# Mutating a minibinder against a PRC-barrel domain-containing protein

The target is a PRC-barrel domain-containing protein from Berkelbacteria bacterium.

Target sequence: MLIQLDALKGLPVASIDDEARIGVVSDALIHPDTGELVGFWVQPNGWLAPRRALSSSDVVSYDANAIVVRSAESLVNPAEIHAFKLLSARRDRWIGKHVVTESGERLGRVQNVVINTDLEMLAKLYVTSFLPLGTERVIARAEIVNVTQRLITVRGEGSAPAHTHTGVAEHAAA

Starting binder sequence: HLSAAEILRRIGLDPDSDEEPVRAYRARARALRAAGGKESDPRVLPLFWAFFAALTPEQRKAWRRLR

The predicted pose of the binder on its target:
Amino acid sequence: MLIQLDALKGLPVASIDDEARIGVVSDALIHPDTGELVGFWVQPNGWLAPRRALSSSDVVSYDANAIVVRSAESLVNPAEIHAFKLLSARRDRWIGKHVVTESGERLGRVQNVVINTDLEMLAKLYVTSFLPLGTERVIARAEIVNVTQRLITVRGEGSAPAHTHTGVAEHAAA
Amino acid sequence: HLSAAEILRRIGLDPDSDEEPVRAYRARARALRAAGGKESDPRVLPLFWAFFAALTPEQRKAWRRLR
């Protein structure tokens, strides 16, 4: 299914073996280069319990109302998941990156992302321009041509397709 | 460090087959070397997405365990 990152936050984590809700998702870790859903930060049940890590490889299934895992042992110290430790230390997130077209046209900043839970992969970006407020664009993953720490370059309607511009046909050979 | 062939075997693919995920992964491996290891390079990233999308759910779980 397709789900927005904001809707993933606050989802219960349900355990098959414990037959119980064992926590809630507080954040998702999305690979900053590839868009893979790496895992989740989970707030366990209990007062002042420290935040735990859940690898996407330990998710049994996704549902609109919960993330299902085998047991509470799926919630681990973040240091126990090598990729989670390395990637969580990076400060570059998809949310907040600048978005430009290949011609350099500024489209805004990533406001939200949509995850395909069957693939466990970024599917779409919601890009909002500062002005006018409320202008949104939806960018499919396939439109992304380059990703850096602060910038996403996309193929967009503002790109110079050959049939829209009559000059510089050699750029269309890509 | 695992070779491309060893990674493919561990996720349940025949590295010598002509299946799409195998072709895409090998093409990605070549492109990644040319890109100096930059996974977000425009020559690399679409090949990774093609590889990953062509996997079964079980193969994707195996891939995630390898990283």
């Amino acid at each position: 299914m397709l789900i927005q990152l904001d809707a993933l936050k606050g989802l219960p984590v349900a355990s098959i073996d414990d037959e119980a809700r064992i926590g809630v998702v507080s954040d998702a870790l999305i690979h900053p280069d590839t868009g893979e859903l790496v895992g989740f930060w989970v707030q366990p049940n209990g007062w002042l319990a420290p935040r735990r890590a859940l690898s996407s490889s330990d998710v049994v299934s996704y549902d609109a109302n919960a993330i299902v895992v085998r047991s509470a042992e799926s919630l681990v110290n973040p240091a126990e998941i090598h990729a989670f430790k390395l990637l969580s230390a990076r400060r570059d997130r998809w949310i907040g990156k600048h978005v430009v077209t290949e011609s350099g046209e500024r489209l805004g900043r990533v406001q939200n992302v949509v995850i395909n839970t069957d693939l466990e992969m970024l599917a779409k970006l919601y890009v909002t321009s500062f002005l006018p407020l409320g202008t949104e664009r939806v960018i499919a993953r396939a439109e992304i041509v380059n990703v850096t720490q602060r910038l996403i370059t996309v193929r967009g309607e503002g790109s110079a397709p050959a049939h829209t511009h009559t000059g510089v046909a050699e750029h269309a050979a890509a | 460090h695992l070779s491309a062939a060893e990674i493919l075997r561990r996720i349940g693919l025949d590295p010598d087959s002509d299946e799409e995920p195998v072709r895409a992964y090998r093409a990605r491996a070549r492109a990644l070397r040319a890109a100096g290891g930059k996974e977000s390079d425009p020559r690399v990233l679409p090949l990774f997405w093609a590889f990953f999308a062509a996997l079964t759910p079980e193969q994707r779980k195996a891939w995630r365990r390898l990283r």

Nothing here is measured in a lab: every structure and every outcome is a computer prediction.

## 1. Leu45Val/Pro57Asp

If the starting binder carried Leu45Val/Pro57Asp, would binding suffer? Yes, predicted binding would suffer badly, so the starting binder remains the working design.

Leu45, in the binder's third helix, rests against target Thr34, while Pro57, in its fourth helix, has no steady partner. The mutant cannot be placed reliably on the target, so contacts do not explain the loss, and neither mutation can be blamed alone.

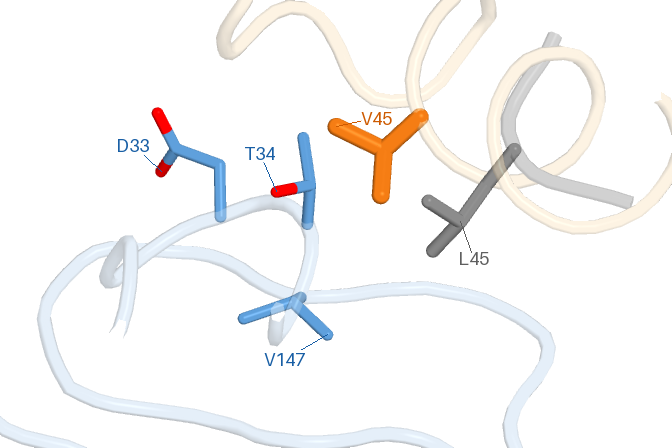
Leu45Val near target Asp33, Thr34 and Val147, with the old side chain gray, the new one orange and target residues blue. Only one of the repeated predictions is pictured each time, with dashes for its possible hydrogen bonds; some don't hold up in repeat predictions, and the text doesn't count them.

## 2. Glu39Leu/Pro42Ile

Is binding increased, decreased or unchanged by Glu39Leu/Pro42Ile? Sharply decreased, in the prediction, and both mutations are dropped.

Both sit in a binder loop, where Glu39 lies near the like-charged target Asp33 and Pro42 touches target Asn146. The mutant has no dependable binding pose. Possibly losing the rigid proline unsettles the loop, or two greasy side chains suit these polar neighbours poorly.

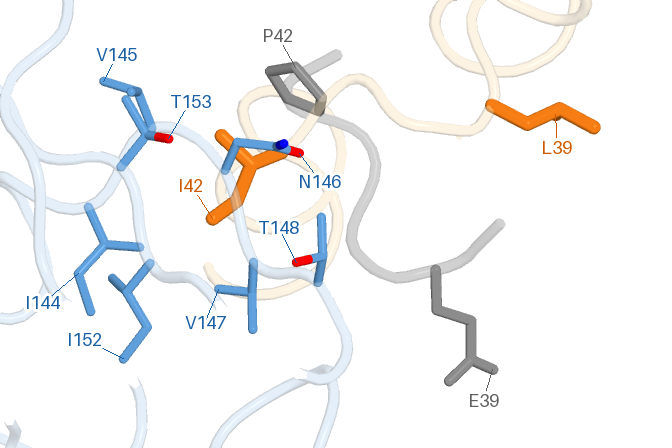
Glu39Leu/Pro42Ile laid onto the earlier pose, near target Val145, Asn146 and Val147.

## 3. Ala53Asn/Pro57Asp

Is the interaction likely to be reinforced by Ala53Asn/Pro57Asp? Yes, it is predicted to strengthen, and this mutant becomes the working design.

Ala53, in helix 3, only grazes target Leu119. Asn53 lies against target Ala142 and hydrogen-bonds to the backbone of target Arg141, Ala142 and Ile144, a role suited to an amide that both donates and accepts hydrogen bonds. Asp57 gains a contact with target Leu119.

The binder also shifts: its Ser40 leaves target Asp33 and Val147, its Glu39 moves away from target Asp33, and its Pro46 meets target Asn146. The new hydrogen bonds plausibly help, though neither mutation is tested alone.

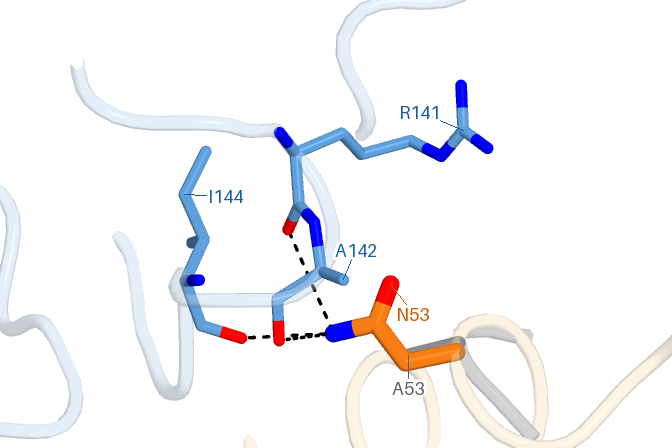
Ala53Asn beside target Arg141, Ala142 and Ile144, with the old binder laid onto the new pose.

## 4. Arg60Lys/Arg67Ser

Does the Arg60Lys/Arg67Ser mutant outperform the working design? No, it underperforms in predicted binding and is set aside.

In helix 4, Arg60 presses against the like-charged target Arg141, whereas Lys60 touches target Leu119. At the binder's C-terminus, Ser67 offers target Glu36 only a hydrogen bond where Arg67 forms a salt bridge. Losing that charge pair may be the main cost.

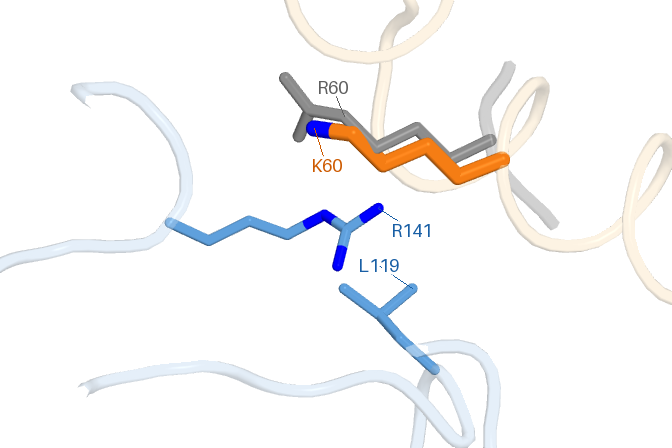
Arg60Lys with target Leu119 and Arg141.

## 5. Leu45Val/Phe52Leu

Does Leu45Val/Phe52Leu leave binding better or worse? Better, as modelled, and both mutations join the working design.

Val45 keeps leucine's contact with target Asp33 and adds target Val147. Leu52, also in helix 3, stays on target Met121 but lacks the ring's contact with target Arg141, whose backbone also loses its bond to binder Asn53. Smaller hydrophobic side chains may fit the shifted pose better. Both mutations from the first mutant are now present, so their effect evidently depends on context.

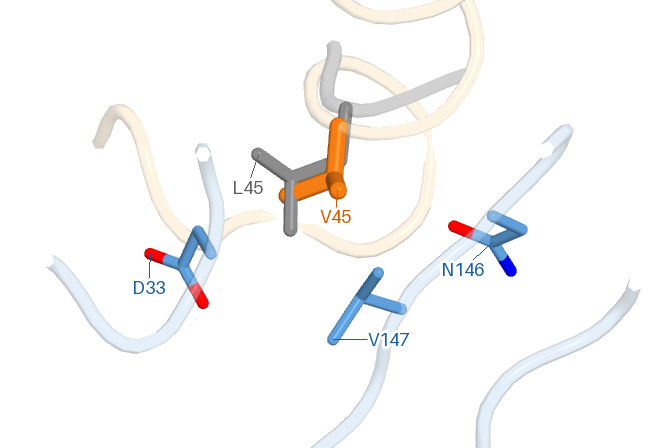
Leu45Val with target Asp33, Asn146 and Val147.

## 6. Arg28Phe/Arg60Leu

What is the call on Arg28Phe/Arg60Leu: keep, cut or indifferent? Keep, because predicted binding improves.

Position 28, in helix 2, has no lasting contact with the target before or after. Leu60 removes a positive charge from beside target Arg141 and just brushes that residue and target Leu119 and Met121. Binder Asn53 regains its lost backbone bond. Relief of repulsion is a reasonable explanation, although an indirect effect of Phe28 cannot be excluded.

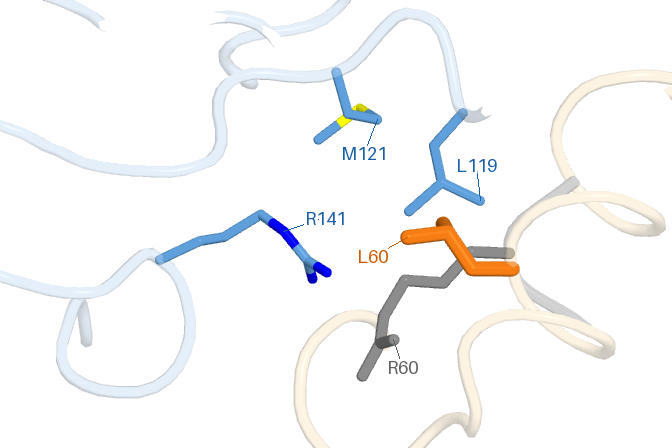
Arg60Leu with target Leu119, Met121 and Arg141.

## 7. Phe48Met/Arg67Gln

If Phe48Met/Arg67Gln were made, would binding suffer? Yes, it is expected to weaken, and the working design stays as it is.

Met48, in helix 3, touches target Thr34 as phenylalanine does. Neutral Gln67, however, gives up both the packing and the salt bridge with target Glu36, and binder Leu52 slips off target Met121. This again suggests that the terminal arginine matters.

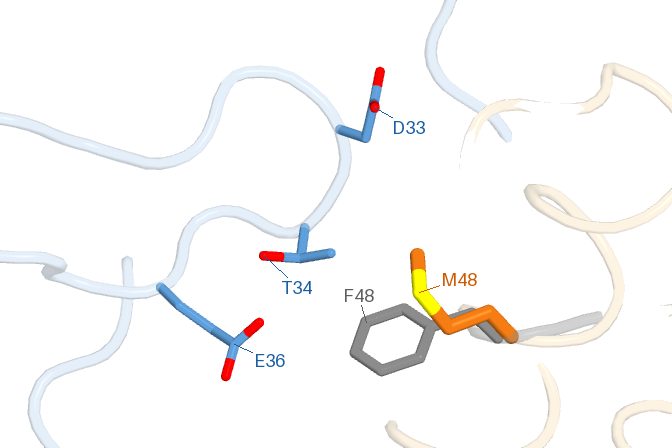
Phe48Met with target Asp33, Thr34 and Glu36.

## 8. Asp57Gln/Arg64Ala

Does Asp57Gln/Arg64Ala increase binding, decrease it or leave it unchanged? It decreases computed binding, so neither mutation is kept.

Arg64, in helix 4, pairs with target Glu36, lies against target Met121 and hydrogen-bonds to the backbone of target Leu37 and Glu120. Ala64 reaches only target Leu119. Gln57 loses aspartate's salt bridge to target Arg141, and binder Asn53 loses its bond to that residue's backbone. Either mutation could account for the decline.

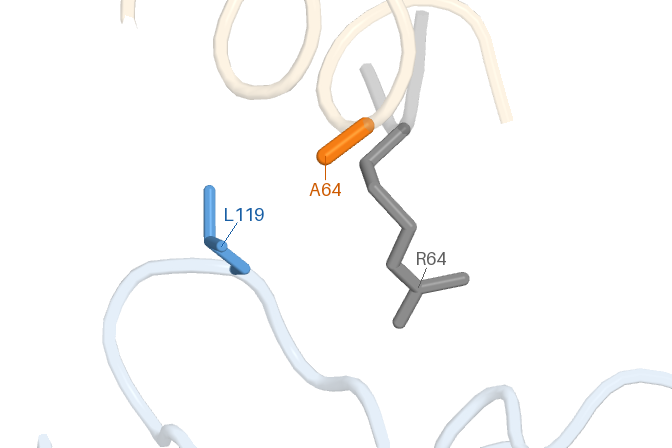
Arg64Ala beside target Leu119, with the old binder laid onto the new pose.

## 9. Phe48Thr

Is Phe48Thr likely to reinforce the interaction? Yes, the modelled interaction is stronger, and Thr48 enters the working design.

Threonine preserves the contact with target Thr34. Next door, binder Trp49 gains packing against target Asp33 and Gly35, although binder Leu52 loosens from target Met121. The gain belongs to this single mutation, perhaps because removing the bulky ring lets the tryptophan settle against the target loop.

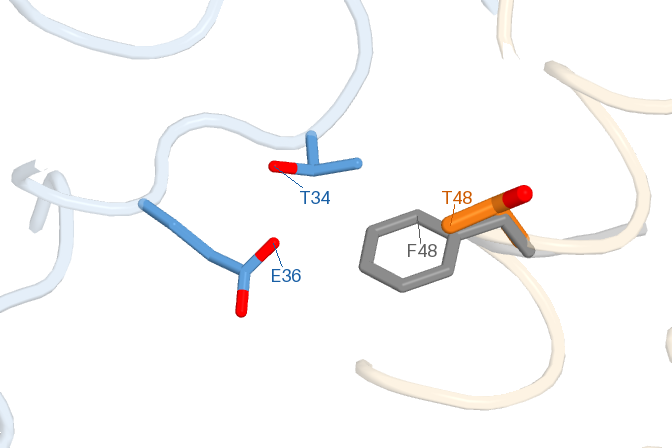
Phe48Thr with target Thr34 and Glu36.

## 10. Leu60Phe/Arg67Phe

Is it fair to say that Leu60Phe/Arg67Phe outperforms the working design? No, it is predicted to bind less well and is discarded.

Phe60 adds target Leu119 to leucine's contact with target Met121, but Phe67 abandons target Glu36. Binder Thr48, Trp49 and Arg64 also lose packing against target Thr34, Gly35 and Glu36, respectively. Extra hydrophobic contact apparently cannot make up for a looser hold on this acidic loop.

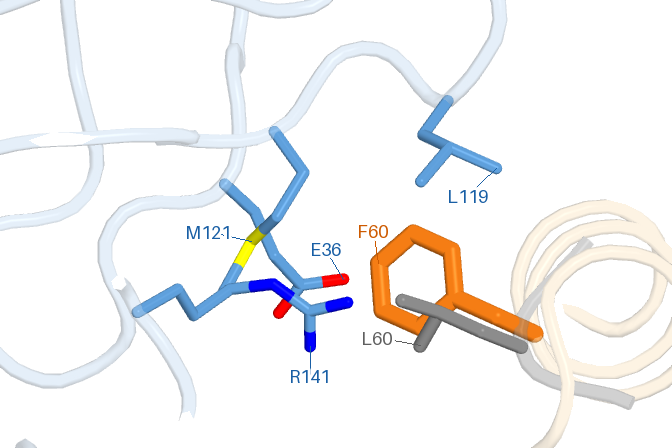
Leu60Phe with target Glu36, Leu119, Met121 and Arg141.

## 11. Thr48Glu

Is binding better or worse with Thr48Glu? Worse, by prediction, so Thr48 stays.

Glu48 still touches target Thr34 but brings a negative charge close to target Glu36, making repulsion a likely cause. Binder Arg67 stops packing against that glutamate, binder Trp49 leaves target Gly35, and binder Glu39 loses a hydrogen bond to target His31.

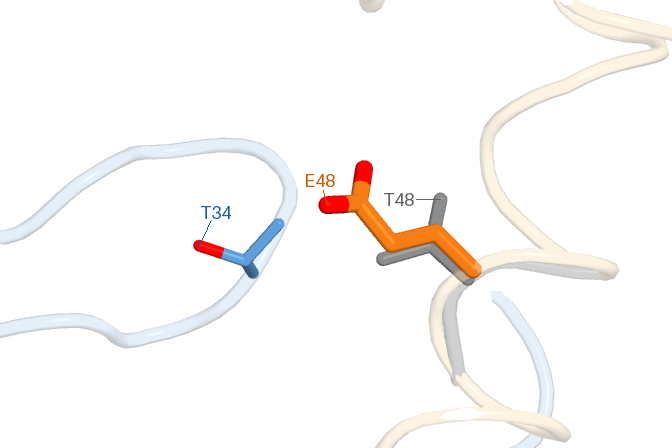
Thr48Glu with target Thr34.

## 12. Asn53Phe/Leu60Arg

Keep, cut or indifferent for Asn53Phe/Leu60Arg? Cut, because predicted binding worsens greatly.

No reliable pose emerges, so any explanation rests on the old contacts. A phenyl ring cannot make Asn53's hydrogen bonds, and arginine replaces the leucine on target Met121 with a positive charge that probably lies near target Arg141 again. Both may contribute.

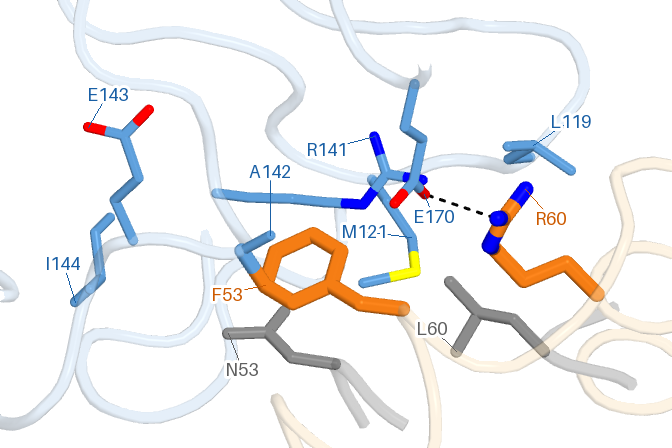
Asn53Phe/Leu60Arg with target residues including Leu119, Met121, Arg141, Ala142 and Ile144.

## 13. Pro46Glu/Arg67Lys

Would binding suffer with Pro46Glu/Arg67Lys? Yes, the predicted loss is large, and the mutant is dropped.

Glu46, in helix 3, keeps proline's contact with target Asn146 and adds a hydrogen bond through its own backbone. Lys67 retains the salt bridge to target Glu36 without the packing. Elsewhere, binder Glu39, Thr48 and Trp49 lose their respective contacts with target His31, Thr34 and Gly35. The binder may sit less snugly, but the contacts do not fully explain so large a drop.

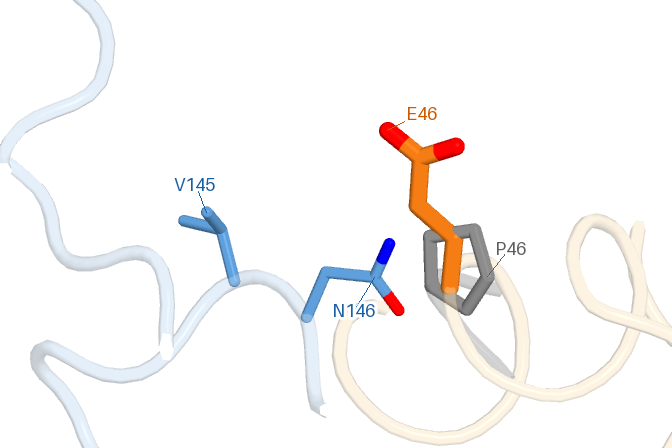
Pro46Glu with target Val145 and Asn146.

## 14. Pro46Tyr/Leu52Ser

Should binding with Pro46Tyr/Leu52Ser be classed as increased, decreased or unchanged? Greatly decreased, as computed, so neither mutation carries forward.

Tyr46 touches target Val145 as well as Asn146, and Ser52 replaces leucine's glancing contacts with a hydrogen bond to target Arg141. Yet the same contacts with target His31, Thr34 and Gly35 vanish as in the previous mutant. Both mutants lack Pro46, which hints that proline helps position helix 3.

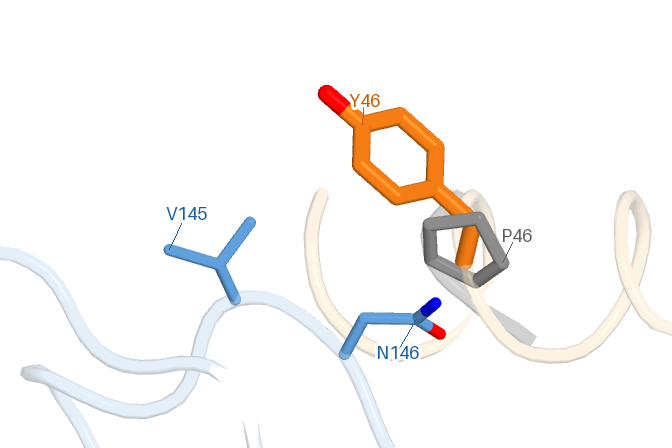
Pro46Tyr with target Val145 and Asn146.

## 15. Asn53Lys/Arg64Tyr

Is the interaction likely to be reinforced by Asn53Lys/Arg64Tyr? No, it is predicted to be severely undermined, and the working design stands.

The mutant's placement is too uncertain to read contacts from. Lysine would put a long, positive side chain where Asn53 bonds to target Arg141, and tyrosine cannot reproduce Arg64's salt bridges to target Glu36 and Glu120. Two polar anchors are probably lost together.

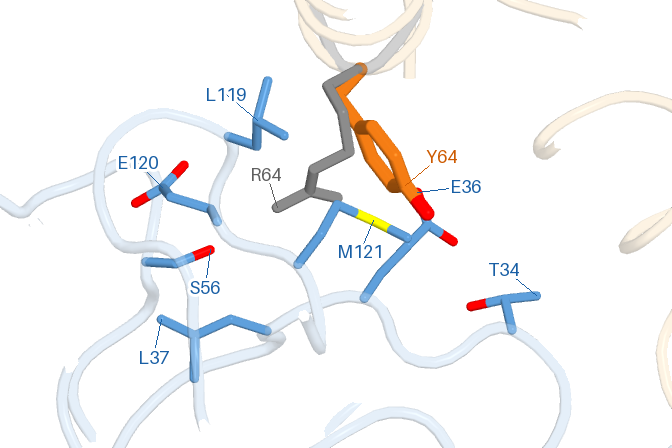
Arg64Tyr laid onto the earlier pose, near target Glu36, Leu37, Glu120 and Met121.

## 16. Asn53Phe/Trp63Glu

Does Asn53Phe/Trp63Glu outperform the working design? No, its predicted binding falls far short, and it is rejected.

Again there is no trustworthy pose. Phe53 lacks the amide that grips the target backbone. Trp63, in helix 4, only skims target Glu36, but a glutamate there could repel it. The two effects cannot be separated.

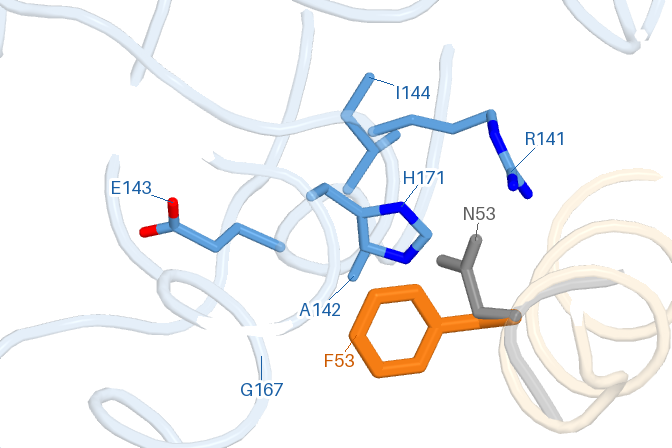
Asn53Phe laid onto the earlier pose, near target Arg141, Ala142, Glu143 and Ile144.

## 17. Asn53Asp

Does Asn53Asp leave binding better or worse than in the working design? Worse, as modelled, so Asn53 is retained.

Aspartate has nearly the same shape and still rests on target Ala142, but the hydrogen bonds to target Arg141, Ala142 and Ile144 all disappear. A carboxylate cannot donate to backbone carbonyls, so this lone mutation suggests that asparagine's donor group is what counts.

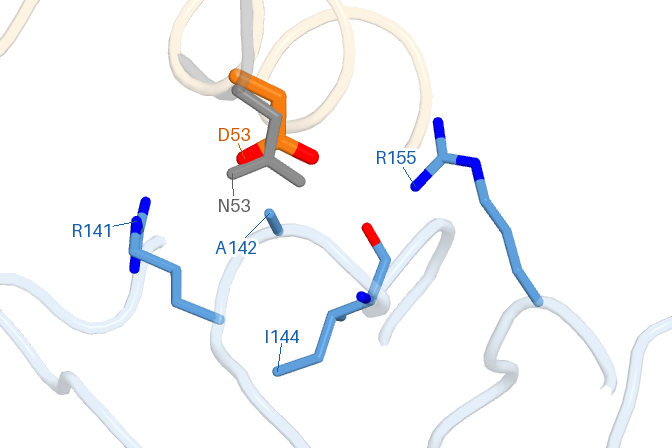
Asn53Asp with target Arg141, Ala142, Ile144 and Arg155.

## The resulting design

The best design overall is mutant 9, which carries Arg28Phe/Leu45Val/Phe48Thr/Phe52Leu/Ala53Asn/Pro57Asp/Arg60Leu. It is predicted to bind far better than the starting binder, with a confidently modelled interface.

Final binder sequence: HLSAAEILRRIGLDPDSDEEPVRAYRAFARALRAAGGKESDPRVVPLTWAFLNALTDEQLKAWRRLR

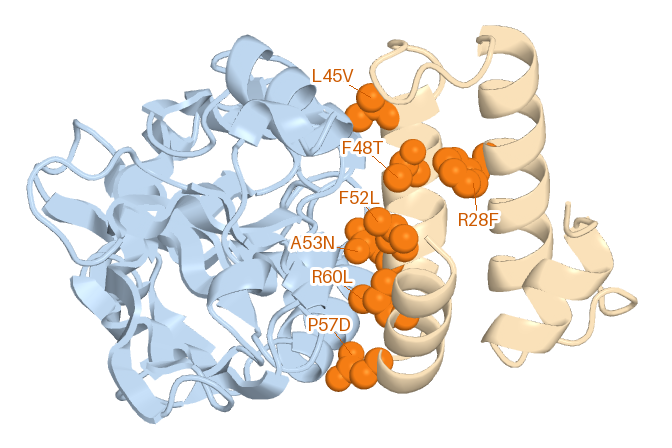
The final complex, with the target pale blue, the binder pale orange and side chains that differ from the start as orange spheres.

## What this target wants from a binder

The predictions favor three polar anchors. Asparagine at binder position 53 bonds to the backbone of target Arg141, Ala142 and Ile144. Arginine at 64 pairs with target Glu36 and Glu120, and arginine at 67 also engages target Glu36, although the evidence for both arginines comes from double mutants.

Along helix 3, they favor small, neutral Thr48 beside Trp49, which is never mutated but spans the target's Asp33–Gly35 loop and its Trp94, Arg141, Ile144, Val145 and Val147. Binder Val45 and Pro46 meet target Asp33 and Asn146. In helix 4, Asp57 and Lys61 rest on target Leu119, and uncharged Leu60 rests on target Met121.

The predictions argue against a negative charge at binder position 48, near target Glu36, and, less directly, a positive one at 60, near target Arg141. Every mutant that replaces binder Pro46, Asn53, Arg64 or Arg67 is predicted to bind worse, even when the new residue makes contacts of its own.